User: What is the target?

Expert: It is a phosphoesterase from Anaerococcus, possibly one domain of the full protein, paired here with an 85-residue minibinder. All structures and binding effects discussed here come from computation, not measurement.

User: The sequences are these.

Target: MKVLVVSDTHGYVDDVLKFLNTNKVNLIIHAGDFSEDALKIKSISGIKTLRVKGNNDYLDNTSPDQRIINIYNHRILLVHGHKENVYYSKNSLIDKAIENECEMVIFGHTHTYCEDYDENFNIILLNPGSVSLPRDMIKSMAMIEINDYIKIKKICIN

Starting binder: MTRRERRRRAALRRAARYAERSGPRAFRRYVEARRERRRRGLLEGWESPSRDPDDLFDPAVEEEYDRELEELARRAEAGEPLRVA

Structure prediction before any mutation:
Amino acid sequence: MKVLVVSDTHGYVDDVLKFLNTNKVNLIIHAGDFSEDALKIKSISGIKTLRVKGNNDYLDNTSPDQRIINIYNHRILLVHGHKENVYYSKNSLIDKAIENECEMVIFGHTHTYCEDYDENFNIILLNPGSVSLPRDMIKSMAMIEINDYIKIKKICIN
Amino acid sequence: MTRRERRRRAALRRAARYAERSGPRAFRRYVEARRERRRRGLLEGWESPSRDPDDLFDPAVEEEYDRELEELARRAEAGEPLRVA
């Protein structure tokens, strides 16, 4: 199963849609800011899209703060990361993953691509970065391919 | 081994490491809180975007996992090794 992971689109979805014109995926995950952008991507692409509420989505009453996503028995936590204080540490992400029996956390908020592994608990941490407003100078998304393993590929936007 | 069995073993290994970090009393509270959430139907936010029936929420599978956590909690309280095969 191929999953496109995006976050912190901040009203700009054109590069996501361009990618989807030439790359087939089964699912889109949007980690918030703006959750409305996820609805726009779903409407135009027709691809199933899972979203969460970000810190700038305070008027959104329809998106949850978190999701637990089960794909081929890989259990994945989806949060934006603002409530988990991810600028200071990843400890709250790890604790929430354990509490929800997840092997992976997808988050956003920092506008910085992160692909990390917590060896103490065997938990994968993924932040796709921002496709529009990167703080690490590279517009990015992530592709994950899920079967018996989770494979992650960074997608850089020029 | 099935994907479900592999996930369960991995989750139990994480729970055992958490029990070692947190101690037997904190782990007992964790196990009991999870059982209560499951009994109340509060394991919410579950998404199963694949068409694999093994990805669907299954109360019997979650109840079996609760029994395995209970065994880990008893071992932690008794000072026994927390090995997961």

Where does the binder sit?

Expert: A long binder loop runs along the target's strand from Arg67 to Ile71 and the turn at Tyr72 and Asn73, beside a hydrophobic patch formed by Met1 and Leu27. The binder's helices reach a neighbouring surface that includes the target's Arg75, Ile98, Glu101 and Phe121.

User: What do the binder replacements Trp46Tyr, Ser48Asn and Pro49Ile do?

Expert: Together they are predicted to be beneficial, and this candidate becomes the running best. All three lie in the loop. Tyr46 keeps tryptophan's packing on the target's Ile68 and Asn70, loses Arg75, and adds a hydrogen bond to Asn70. Residue 48 only grazes the target either way. Ile49 covers the target's Met1, Leu27 and Ile71, as proline did, and gains a backbone hydrogen bond with Asn70. Proline has no backbone NH to donate, so removing it may improve strand pairing, though no single replacement can be credited.

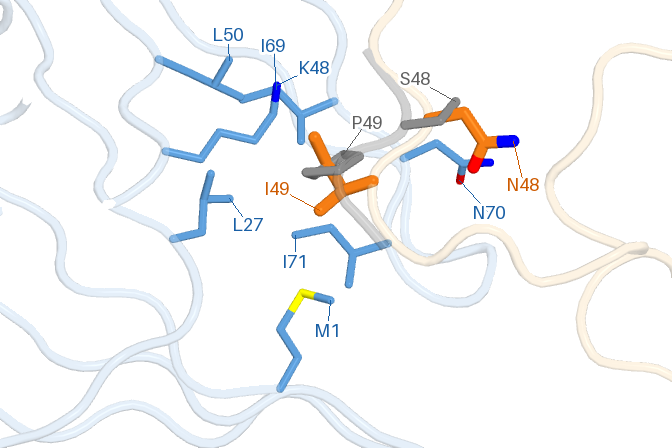
Pro49Ile and Ser48Asn near the target's Met1, Leu27, Asn70 and Ile71, with old side chains gray, new ones orange and target residues blue. The close-ups each come from a single predicted structure, whose polar contacts are dashed; only those that persist from model to model count as bonds in the text.

User: What about Arg3Ala with Asp55Asn?

Expert: That candidate ranks far lower, with no reliable binding mode predicted. In the first helix, Arg3 lies against the target's Tyr72 and Asn73 and forms a salt bridge with Asp148, which alanine cannot do. The loop's Asp55 hydrogen-bonds to the backbone of that same target turn, where neutral asparagine may be a poorer acceptor. Either loss could be responsible.

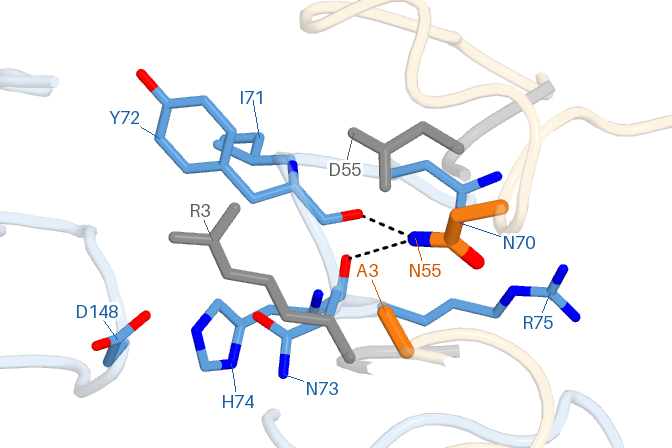
Arg3Ala and Asp55Asn with the target's Tyr72, Asn73 and Asp148.

User: And Ser50Leu alone?

Expert: It is predicted to be strongly deleterious, and the binder's placement becomes uncertain. Ser50 sits in the loop against the target's Tyr72 and hydrogen-bonds to its backbone. Leucine is larger and nonpolar, so this spot may prefer a small, polar side chain.

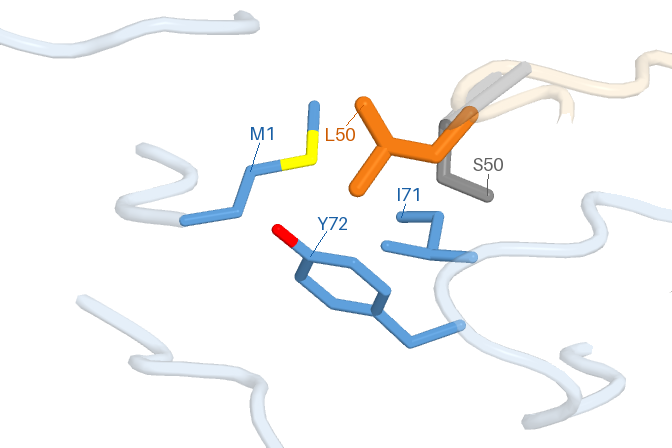
Ser50Leu beside the target's Met1, Ile71 and Tyr72.

User: How do Ala11Tyr, Arg14Lys and Tyr18His fare?

Expert: They rank much lower, without a dependable docked structure. All are in the first helix. Ala11 touches the target's Glu101, while Tyr18 only brushes Phe121. Arg14 packs against the target's Glu103, Phe121 and Ile123 and hydrogen-bonds to the backbone of Phe121 and Asn122. Lysine keeps the charge but lacks arginine's spread of donors, and tyrosine could crowd position 11. The effects cannot be separated.

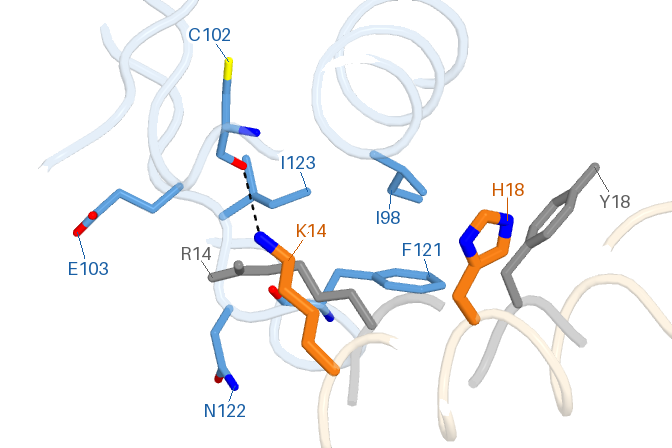
Arg14Lys and Tyr18His near the target's Ile98, Glu103, Phe121 and Asn122.

User: What happens with Arg34Tyr and Ile49Phe?

Expert: The pair is predicted to be highly deleterious, and no convincing complex emerges. Tyrosine cannot keep the salt bridge from Arg34, in the second helix, to the target's Glu101. Phenylalanine stays hydrophobic, but its rigid ring may fit the target's Met1 and Leu27 patch less well than isoleucine.

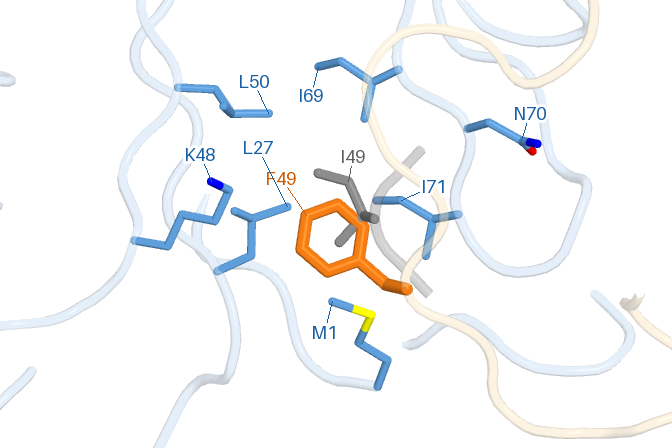
Ile49Phe with the target's Met1, Leu27, Leu50 and Ile71.

User: What about Arg7His with Ser50Phe?

Expert: This candidate ranks far lower. In the first helix, His7 still touches the target's Asn73, but gives up arginine's packing on Arg75 and salt bridge with Glu101. Phe50 extends beyond the target's Tyr72 to Met1, Asn26 and Ile71. Meanwhile, the binder's Ile49 loses Met1 and its Asp55 loses a hydrogen bond to Asn70. The ring may gain its contacts at its neighbours' expense, although His7 could also account for the drop.

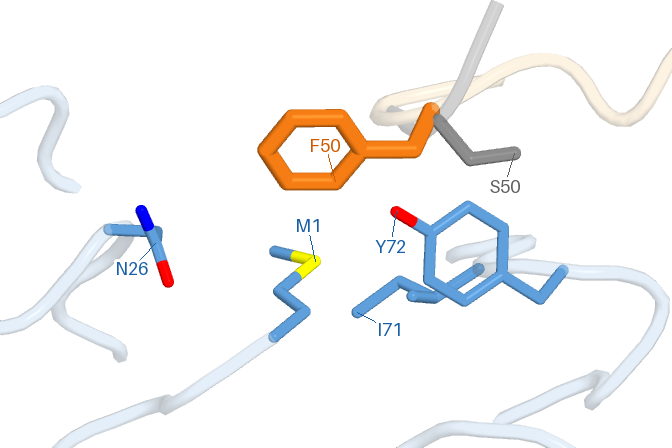
Ser50Phe among the target's Met1, Asn26, Ile71 and Tyr72.

User: And Arg3Val with Arg34Lys?

Expert: A large deleterious effect is predicted, with no trustworthy pose. Valine cannot replace Arg3's salt bridge to the target's Asp148. Lysine could in principle still pair with the target's Glu101, which makes position 3 the likelier cause, but that is an inference.

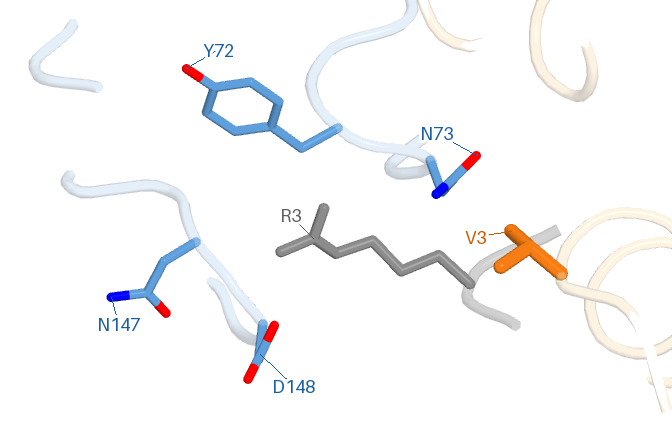
Arg3Val near the target's Tyr72, Asn73 and Asp148.

User: How does Arg3Thr with Ile49Ala compare?

Expert: It ranks far below the running best, and the model cannot place it with confidence. Threonine is polar but uncharged, and probably too short to reach the target's Asp148. Alanine removes most of the side chain covering the target's Met1, Leu27 and Ile71. Both are plausible costs.

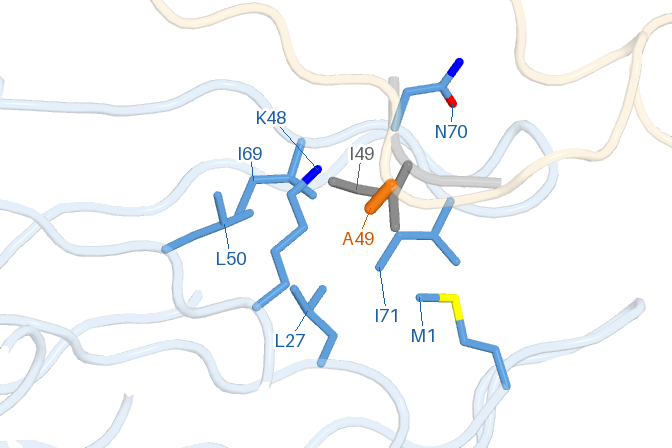
Ile49Ala with the target's Met1, Leu27 and Ile71.

User: What does Tyr30Leu do?

Expert: It is predicted to be beneficial and joins the earlier loop replacements in the running best. In the second helix, Tyr30 hydrogen-bonds to the backbone of the target's Ile98 and touches Glu99. Leucine trades that bond for packing along the target helix, against Asp95, Ile98 and Glu99. The binder's Tyr18 gains a hydrogen bond to Asp95, and its Arg8 forms a salt bridge with Glu101 as Arg34 loses one. The smaller, nonpolar side chain may let the helices settle together better.

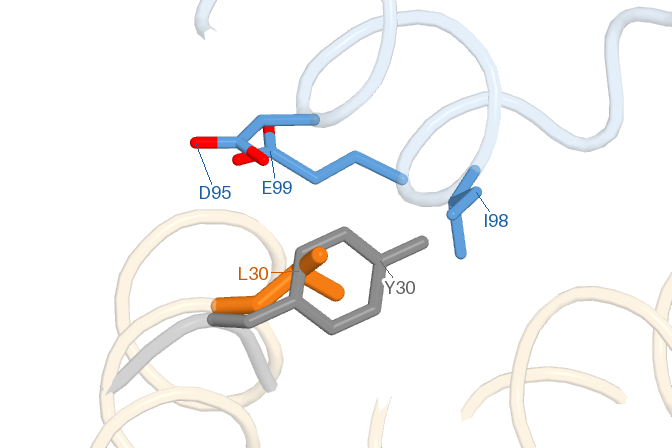
Tyr30Leu against the target's Asp95, Ile98 and Glu99, with the old binder overlaid on the new pose.

User: And Arg14Phe?

Expert: It ranks much lower, and the predicted pose changes. Phenylalanine cannot make Arg14's hydrogen bonds to the backbone of the target's Phe121 and Asn122. It turns up instead against the target's Val13, Leu17, Lys40 and Ile44. This suggests that arginine helps hold the binder at its site.

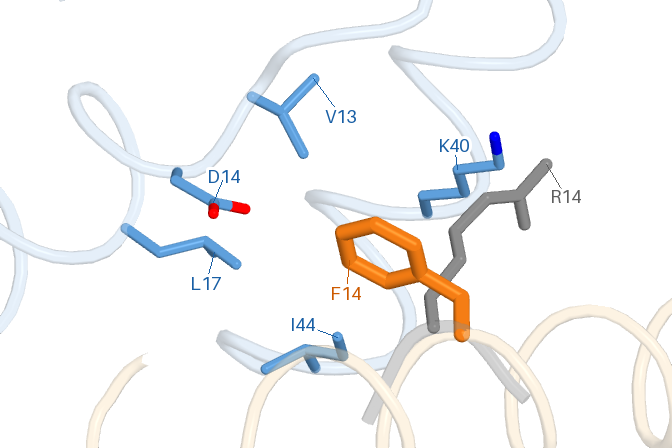
Arg14Phe with the target's Val13, Leu17, Lys40 and Ile44, with the old binder overlaid on the new pose.

User: What about Arg34Leu?

Expert: The prediction is that it is deleterious. In the running best, Arg34 rests on the target's Glu99 and hydrogen-bonds to its backbone, whereas leucine only packs on Glu101. The binder's Arg37 and Arg38 pick up polar contacts with those glutamates, but its Arg7 loses a salt bridge to Glu101. This acidic surface seems to suit arginine better than a hydrocarbon.

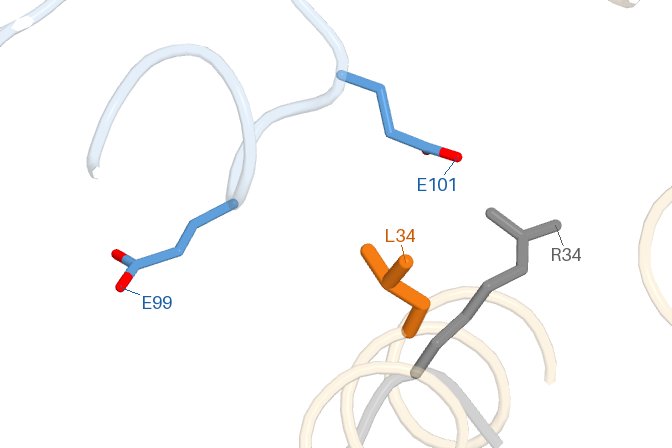
Arg34Leu beside the target's Glu99 and Glu101, with the old binder overlaid on the new pose.

User: How do Ala11Glu and Glu62Ile fare?

Expert: They rank lower. Glu11 gains a salt bridge with the target's Arg75 but brings negative charge close to Glu101. In the third helix, Glu62 has that same mix of attraction and repulsion, while isoleucine makes no lasting contact. The binder's Arg7 and Arg8 both lose salt bridges to Glu101, though Arg34 regains one. Moving the acid may upset this charge network.

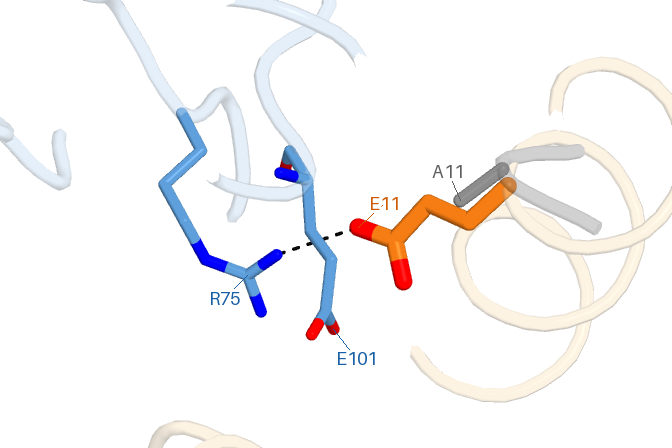
Ala11Glu with the target's Arg75 and Glu101.

User: What about Ala11Ile, Ala15Glu and Ile49Glu?

Expert: The combination is predicted to be strongly deleterious, leaving the binding mode unresolved. Isoleucine adds bulk where Ala11 meets the target's Glu101, and Ala15, also in the first helix, only skims the target's Ile98. Glu49 would put a charge on the hydrophobic patch around the target's Met1 and Leu27. That looks costly, but it is not tested alone.

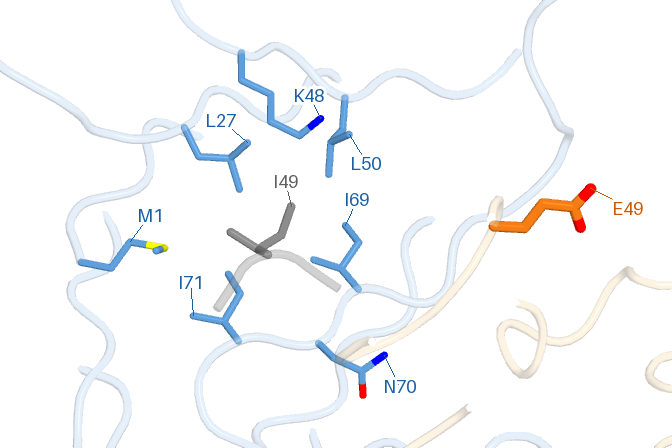
Ile49Glu near the target's Met1, Leu27 and Ile71, with the variant overlaid on the earlier pose.

User: And Ser50Thr with Leu56Ala?

Expert: This candidate ranks higher and becomes the running best. Like serine, Thr50 packs on the target's Ile71 and Tyr72, but it lacks the hydrogen bond to Tyr72's backbone. Loop residue 56 has no persistent target contact before or after. The contacts do not explain the gain, and either replacement may contribute. Position 50 appears to need compactness more than that particular bond.

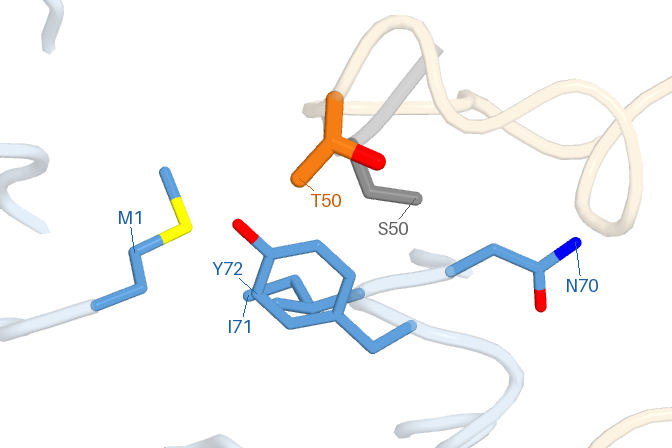
Ser50Thr beside the target's Ile71 and Tyr72.

User: What does Arg4Phe do?

Expert: It is predicted to be neutral, so the running best stays unchanged. Both side chains only graze the target's Asn73 from the first helix, which probably explains why such different chemistry matters little.

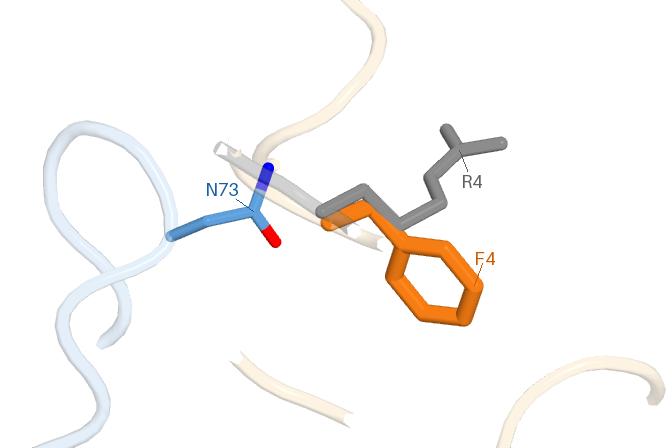
Arg4Phe near the target's Asn73.

User: Which design is best overall?

Expert: The one carrying Trp46Tyr, Ser48Asn, Pro49Ile, Tyr30Leu, Ser50Thr and Leu56Ala. It ranks far higher than the start, and its interface is predicted with confidence.

Final binder: MTRRERRRRAALRRAARYAERSGPRAFRRLVEARRERRRRGLLEGYENITRDPDDAFDPAVEEEYDRELEELARRAEAGEPLRVA

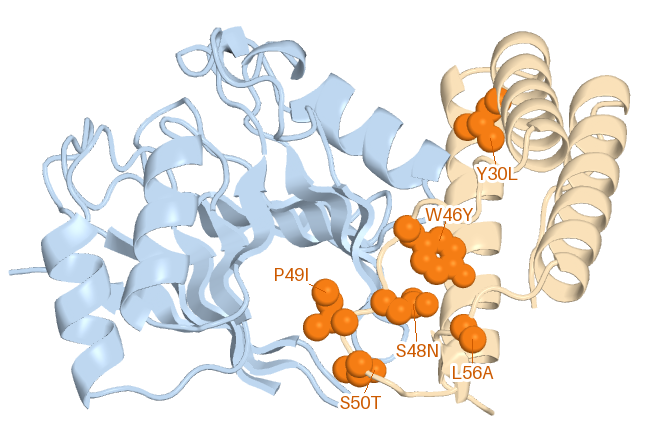
The final complex, with the target pale blue, the binder pale orange and side chains that differ from the start shown as orange spheres.

User: What does this target want from a binder?

Expert: The predictions favor a loop lying along the target's strand, with the binder's Tyr46 on Ile68, its Glu47 paired with Arg67, and its Asp55 bonded to the backbone of Tyr72 and Asn73. They favor a medium aliphatic side chain at binder position 49, covering the target's Met1, Leu27 and Ile71, and a compact one such as threonine at 50.

On the binder's helices, they favor leucine at 30 against the target's Ile98, and arginine at 14 bonded to the backbone of Phe121 and Asn122. Arginine is also favored at 3, for the target's Asp148, and at 7, 8 and 34, around its Asn73, Glu99 and Glu101.

The clearest things to avoid, each tested alone, are leucine at binder position 50 or 34 and phenylalanine at 14. Removing Arg3, enlarging Ala11, or making position 49 tiny, aromatic or acidic also looks unfavorable, though that evidence comes only from combined replacements.